Interviewer: The target is the FAD-binding PCMH-type domain of D-arabinono-1,4-lactone oxidase from Yarrowia lipolytica: FWSRPSLYFQPASIEELQAIVTRARDLGKTIMVVGSAHSPSDLTMTSQWLVNLDKLSKAVSFKPHTSGLYTDVTVEAGIRIHQLNEVLKRKGLAMQNLGSISDQSVAGIISTGTHGSSAYHGLVSQQIVSLTIMIASGELLTCSPDENPTLFRAALLSLGKLGIIVYATLRTVPA

The starting design is an 80-residue minibinder: SNNPPGVTRVVFLTRDEVKIFPKVFKYFEPRGLKKMTEKDVEKQTKKRVNEYYKGNVSEEHKKKVVKKLKKLFLSIIADL

Here is the predicted structure of the unmutated complex.
């Protein structure tokens, strides 16, 4: 009675995600990125491949600016805001004006359009100084105001539709 | 859009499309994305696809790329 069963993936590494994306391309499958509130049973009615980014949740680098005024923090995009806040707190850092959207991931916030009609100036978008997206080949493409700037603005506005966001770099301040 | 809540359909661009998409976006950005009609999106997408490929690929290939990028832009606009 299953005519088109879906596949559900929770990659634990960028390499695993690359394999999923390239295999989906080779098989002509559509990928849907799903939030952490969804269970596989809730999603069995779709024939697409489902990818949950929850295991891609590391803070991968901290780069203090020489001025001491901020630290650029690069995270895997599946990290949730409450997880990120705990990591930052242990480092004496905080994000400005983010509010208490604690159960959403960085990727999820970008996908829900929290940047409104002025998307580049939404609270989350204002904190993001770089994005890394995975394109059809599995290749990672970094964009920022200094590198692929038009793509960077488009990616922030695309509500998560433009490739899979795998890394985001957020500008933080001393707490 | 028509996705279930908390689910995002991802459009994977090829390396060529990564070059084309920003040129179309750059046209819409100062005009206000929400003000763009389907005809505007199609016209500007066709223009940039033609400029990028010229005569180096089939007309069928160009039409497929236009359809893909137009659908992506309209999906983004619909969710703003």
């Amino acid at each position: 009675f299953w005519s088109r069963p879906s596949l559900y993936f929770q990659p634990a590494s960028i390499e695993e995600l690359q394999a999923i994306v390239t295999r989906a391309r080779d098989l002509g499958k559509t990928i849907m990125v799903v939030g952490s509130a969804h269970s596989p049973s809730d999603l069995t009615m779709t024939s697409q491949w489902l990818v949950n980014l929850d295991k891609l949740s590391k803070a991968v680098s901290f780069k203090p600016h020489t001025s001491g005024l901020y630290t650029d923090v690069t995270v895997e995009a599946g990290i949730r805001i409450h997880q990120l806040n705990e990591v930052l707190k242990r480092k004496g850092l905080a994000m400005q004006n983010l509010g208490s959207i604690s159960d959403q991931s960085v990727a999820g916030i970008i996908s829900t359009g929290t940047h409104g009609s002025s998307a580049y100036h939404g609270l989350v978008s204002q904190q993001i100084v770089s994005l890394t997206i995975m394109i059809a080949s599995g290749e990672l493409l970094t964009c920022s105001p200094d590198e692929n700037p038009t793509l960077f603005r488009a990616a922030l506005l695309s509500l998560g539709k433009l490739g899979i966001i795998v890394y985001a770099t957020l500008r933080t301040v001393p707490a | 859009s028509n996705n279930p809540p908390g689910v995002t359909r991802v459009v994977f661009l090829t390396r060529d499309e990564v070059k084309i998409f920003p040129k179309v976006f750059k046209y819409f950005e100062p005009r206000g994305l929400k003000k763009m009609t389907e005809k505007d999106v199609e016209k500007q997408t066709k223009k940039r696809v033609n400029e990028y490929y010229k005569g180096n690929v089939s007309e069928e290939h160009k039409k497929k790329v236009v359809k893909k990028l137009k659908k992506l832009f309209l999906s983004i606009i619909a969710d703003l």

What is the site like?

Designer: Every structure and binding effect here is computed, not measured. The binder's first strand and adjoining loops run along target I31 to G35 and K161 to G163. Its first helix covers the target's helical stretch from T150 to L157, and its third helix meets target S158 to K161.

Interviewer: What happens when the binder takes T8V, R9K and D79S?

Designer: Predicted binding is unchanged. On the strand, V8 keeps the backbone hydrogen bond to target V33, and K9 still lies against target T30 and M32. In the third helix, S79 gives up a salt bridge to target K161, which may therefore be dispensable.

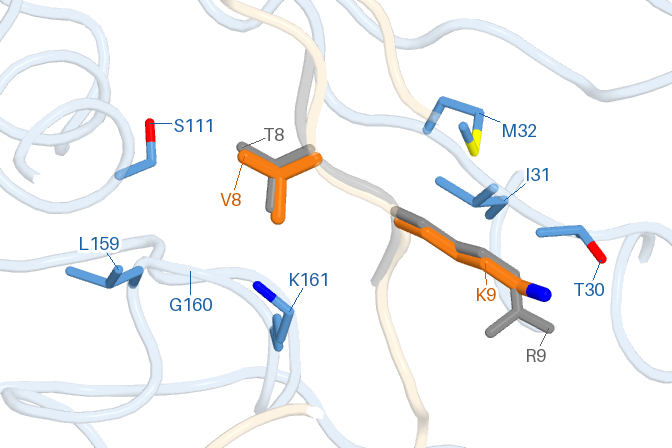
T8V and R9K near target T30, M32 and K161, with old side chains gray, new ones orange and target residues blue. Only one of the repeated predictions is pictured each time, with dashes for its possible hydrogen bonds; some don't hold up in repeat predictions, and the text doesn't count them.

Interviewer: And P5E, K26G and L72V?

Designer: This mutant is expected to be a weaker binder. Loop residue 5 loses its backbone bond to target H38, and binder V11 its bond to target G163. Helical positions 26 and 72 only graze the target, before and after. Glycine can loosen a helix, but no single cause is isolated.

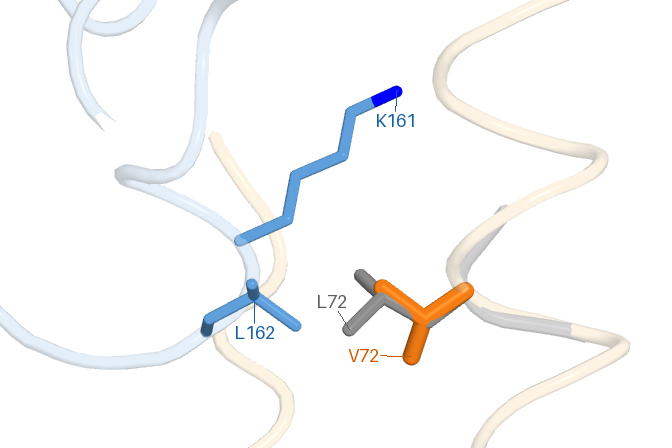
L72V beside target K161 and L162.

Interviewer: What about V18T, in the first helix?

Designer: Predicted binding stays level. Threonine is shaped much like valine and rests on the same target residues, I135 and L141.

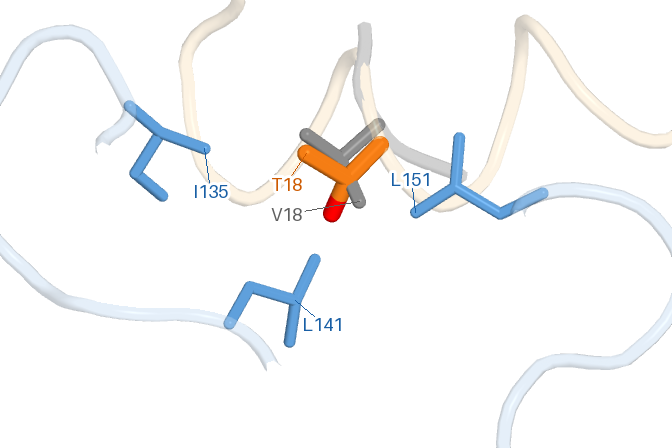
V18T with target I135, L141 and L151.

Interviewer: Suppose we combine G6P, L13F and I76L.

Designer: Again, predicted binding is unchanged. These are two loop positions and one in the third helix. P6 trades a backbone bond to target G35 for packing against target S111 and T112. F13 keeps leucine's contacts with target A136 and L162, while L76 stays on target S158 and reaches K161.

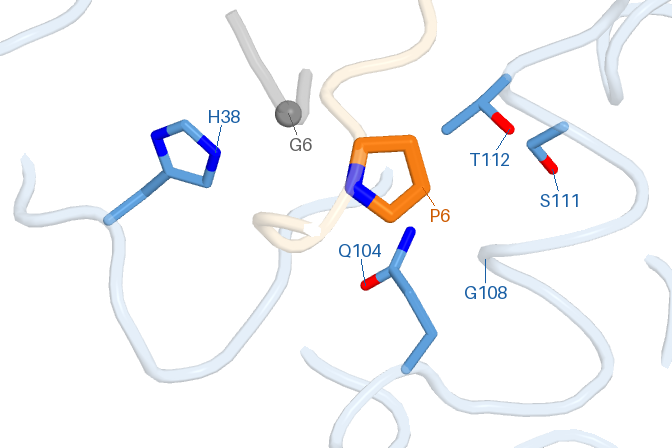
G6P near target H38, S111 and T112.

Interviewer: How do R9K, F21V and D79E fare?

Designer: Predicted binding is reduced. K9 packs as arginine does, and E79 keeps the salt bridge and adds a backbone bond to target H115. In the first helix, the smaller residue 21 holds target L162 but loses A154, a plausible cost. The backbone bonds to target H38 and G163 also go.

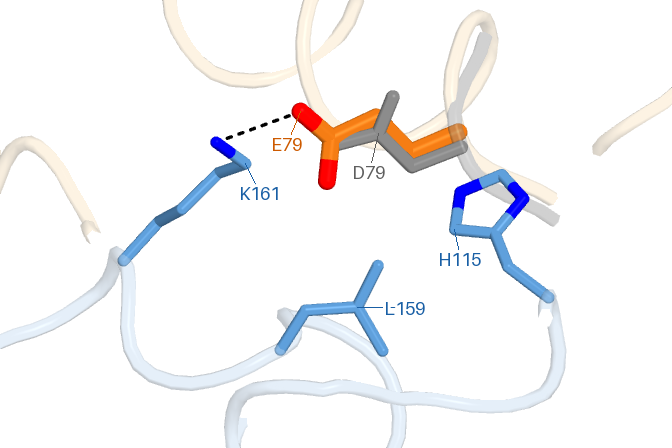
D79E with target H115, L159 and K161.

Interviewer: What does V11T do, in the loop after the strand?

Designer: The mutant is expected to be a stronger binder, and becomes the incumbent. Residue 11 keeps its backbone bonds to target K161 and G163. Binder L72 now packs against target K161, while binder P5 loses its bond to target H38. A hydroxyl may suit this spot near polar backbone groups, but the contacts don't show why.

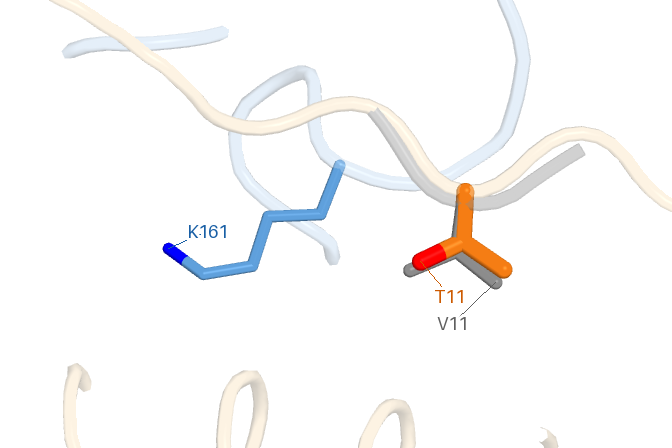
V11T beside target K161.

Interviewer: With T11 in place, what about K26W?

Designer: Predicted binding falls sharply. The lysine, in the first helix, only brushes target T150, whereas tryptophan leans on target R153. Binder F21 loses target A154, F25 loses target T150, and T11 loses its bond to target G163. The bulky ring probably shifts the helix.

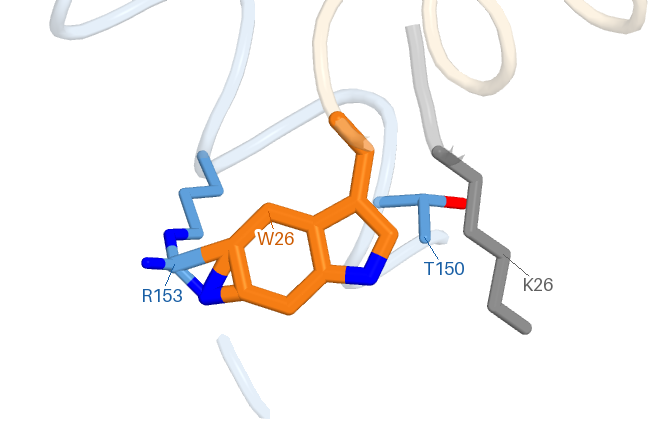
K26W with target T150 and R153.

Interviewer: And P4T, in the opening loop?

Designer: It makes no real difference to predicted binding. Proline has no lasting contact, and threonine only skims target T112.

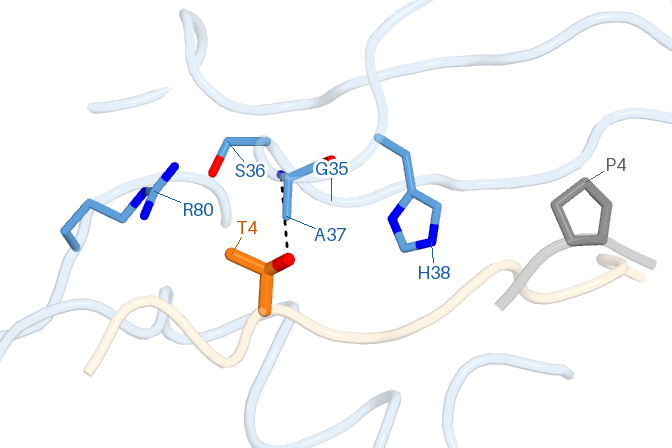
P4T near target G35 to H38, with the old binder laid onto the new pose.

Interviewer: What comes of F12W?

Designer: That is expected to be a much weaker binder. This loop phenylalanine sits in a hydrophobic pocket of target V21, I31, I135, A136, G163 and I164. Tryptophan loses the last two, and neighbouring binder T11 and L13 lose backbone bonds to target G163 and A136. It seems too large, prying the loop away.

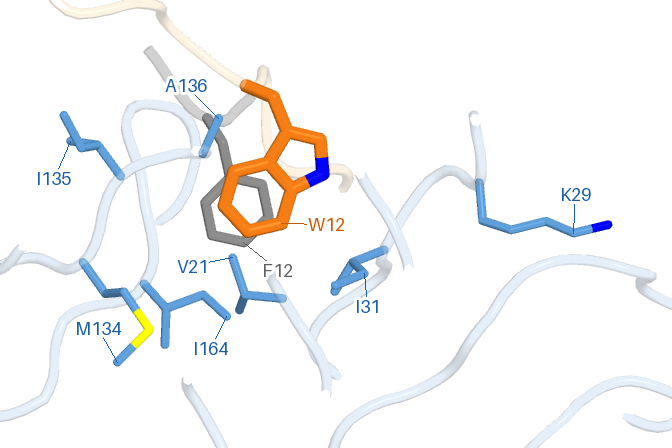
F12W among target V21, I31, I135, A136 and I164.

Interviewer: Take L13F, F25L and I76Q together.

Designer: Predicted binding is greatly reduced. In the first helix, L25 keeps target A154 and L157 but loses the ring's reach to T150 and R153. Q76 puts a polar group against target S158, and F13 adds a backbone bond to target L162. Since L13F appears in an earlier neutral mutant, suspicion falls on the other two.

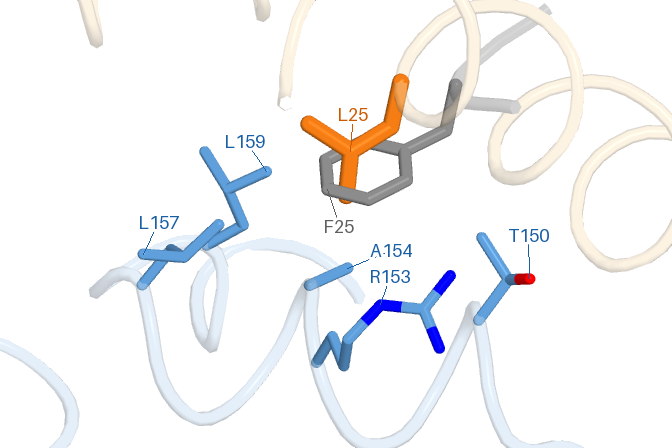
F25L with target T150, R153, A154 and L157.

Interviewer: What about R9F, E29S and I76V?

Designer: Expect a weaker binder. F9 loses arginine's hydrogen bond to target T30 and lies against target M32 and Q48. S29, in the first helix, forfeits the salt bridge to target R153. V76 still meets target S158, but binder T11 loses its bond to target G163. The blame can't be divided.

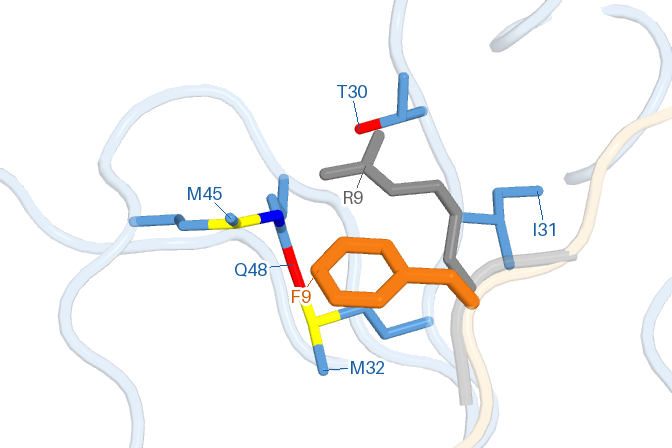
R9F near target T30, M32 and Q48.

Interviewer: And T14V, just before the first helix?

Designer: Predicted binding drops steeply. Either residue hardly touches target A136, so direct contacts don't explain it. Threonine may cap the helix, which valine cannot do; that could account for binder T11 and F12 losing their hold on target G163.

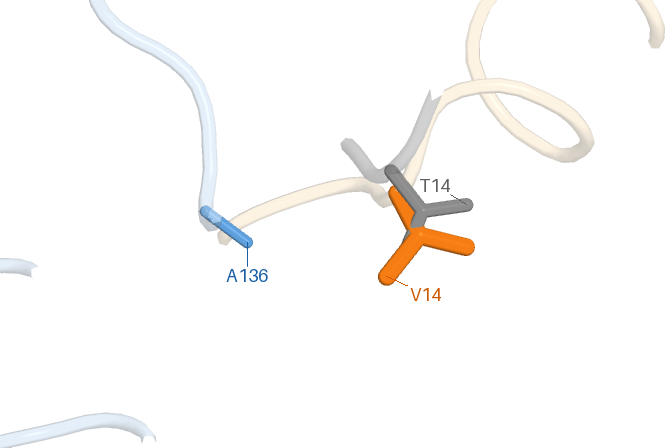
T14V beside target A136.

Interviewer: How about G6K, L13F and R15E?

Designer: Predicted binding holds steady. K6 loses the backbone bond to target G35, and F13 keeps leucine's contacts. At the start of the first helix, E15 replaces a salt bridge to target E139 with a like charge, suggesting that pairing matters little.

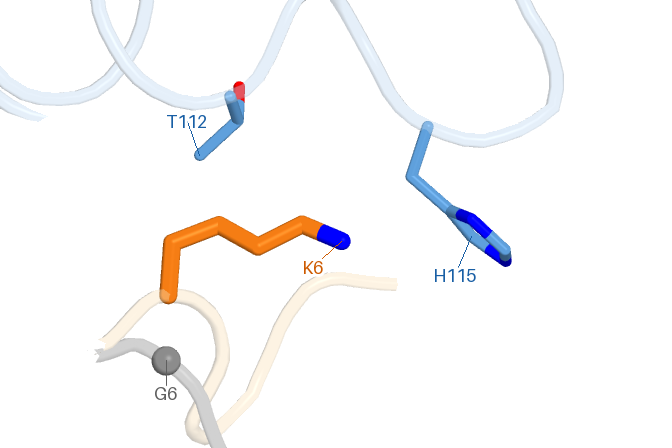
G6K with target T112 and H115.

Interviewer: What does L13S do?

Designer: It is expected to be a far weaker binder. Serine hydrogen-bonds to the backbone of target L162 but gives up leucine's packing against that residue, and binder T11 loses its bond to target G163. As phenylalanine can be tolerated, position 13 seems to need hydrophobic bulk.

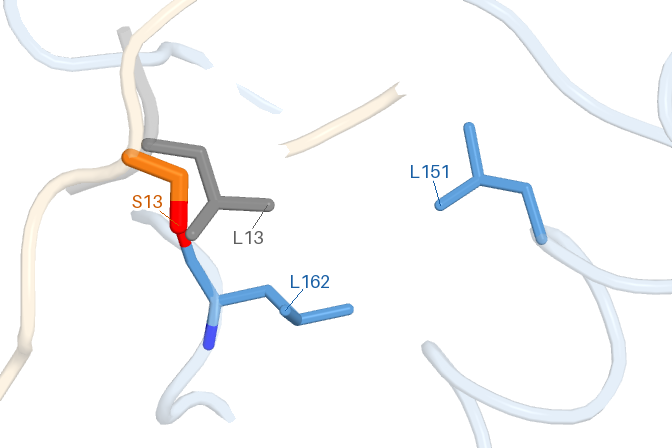
L13S with target L151 and L162.

Interviewer: And R15K?

Designer: Predicted binding is unchanged. Lysine keeps the positive charge and the salt bridge to target E139.

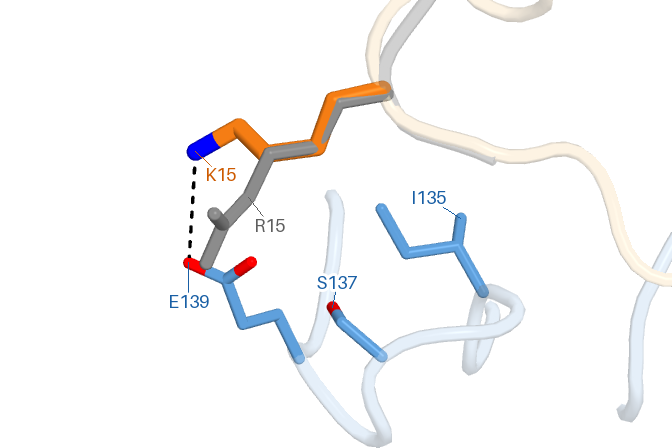
R15K near target I135, S137 and E139.

Interviewer: What happens with V10L, F21V and I76Y?

Designer: Predicted binding is heavily reduced. Just past the strand, L10 adds target K161 to its contacts with V33, G163 and I164, while Y76 spreads from target S158 to L157 and L159. But binder residue 21 loses target L151 and A154, and T11 its bond to target G163. Crowding and the missing ring could both contribute.

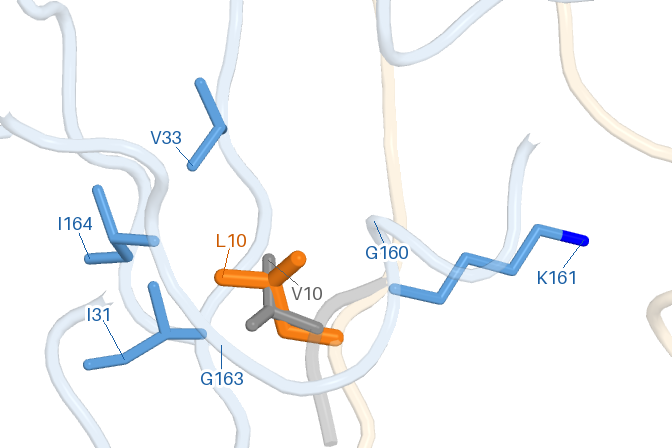
V10L among target I31, V33, K161, G163 and I164.

Interviewer: And R9E, F12L and P22V?

Designer: Predicted binding is improved, making this the incumbent. E9 still lies against target T30 and M32, without the hydrogen bond. L12 keeps target V21, I31 and A136 but lets go of I135, G163 and I164. V22 covers target T150 and L151 as proline does. Leucine may fit the pocket more easily, and removing proline may relax the first helix, but neither is tested alone.

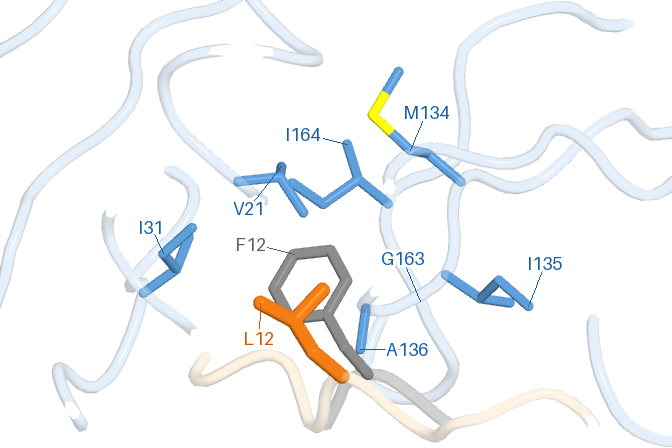
F12L among target V21, I31, I135 and A136.

Interviewer: On that background, what about F25Y?

Designer: Predicted binding is about the same. Tyrosine keeps a ring against target T150, A154 and L157, though it loses R153. The incumbent stays.

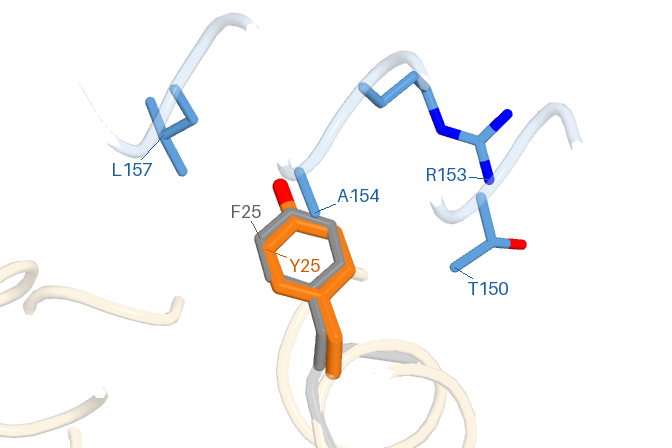
F25Y with target T150, R153, A154 and L157.

Interviewer: Which design comes out best overall?

Designer: The one carrying R9E, V11T, F12L and P22V, expected to be a much stronger binder than the start, with a confidently modelled interface: SNNPPGVTEVTLLTRDEVKIFVKVFKYFEPRGLKKMTEKDVEKQTKKRVNEYYKGNVSEEHKKKVVKKLKKLFLSIIADL

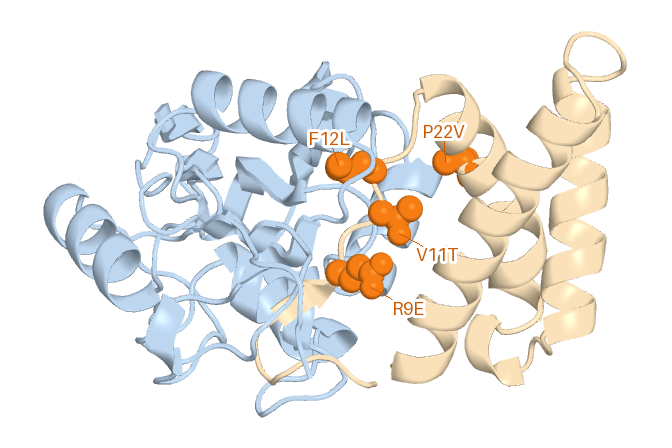
The final complex, target pale blue and binder pale orange, with side chains that differ from the start as orange spheres.

Interviewer: So what does this target want from a binder?

Designer: The predictions favor backbone pairing from binder positions 8 to 13 with target V33, I31, K161, G163 and A136. Most mutants with reduced predicted binding lose the bond from position 11 to target G163. Threonine is favored over valine at 11 and 14.

They also favor a hydrophobic residue smaller than tryptophan at 12, leucine or phenylalanine at 13, and probably aromatic rings at 21 and 25 against target L162 and the T150 to L157 stretch. E9, L12 and V22 are supported only as a set. Positions 4 and 6 and the charges at 15 and 79 look flexible. Avoid tryptophan at 12 or 26, serine at 13 and valine at 14, and be wary of new contacts that come at the expense of the backbone pairing.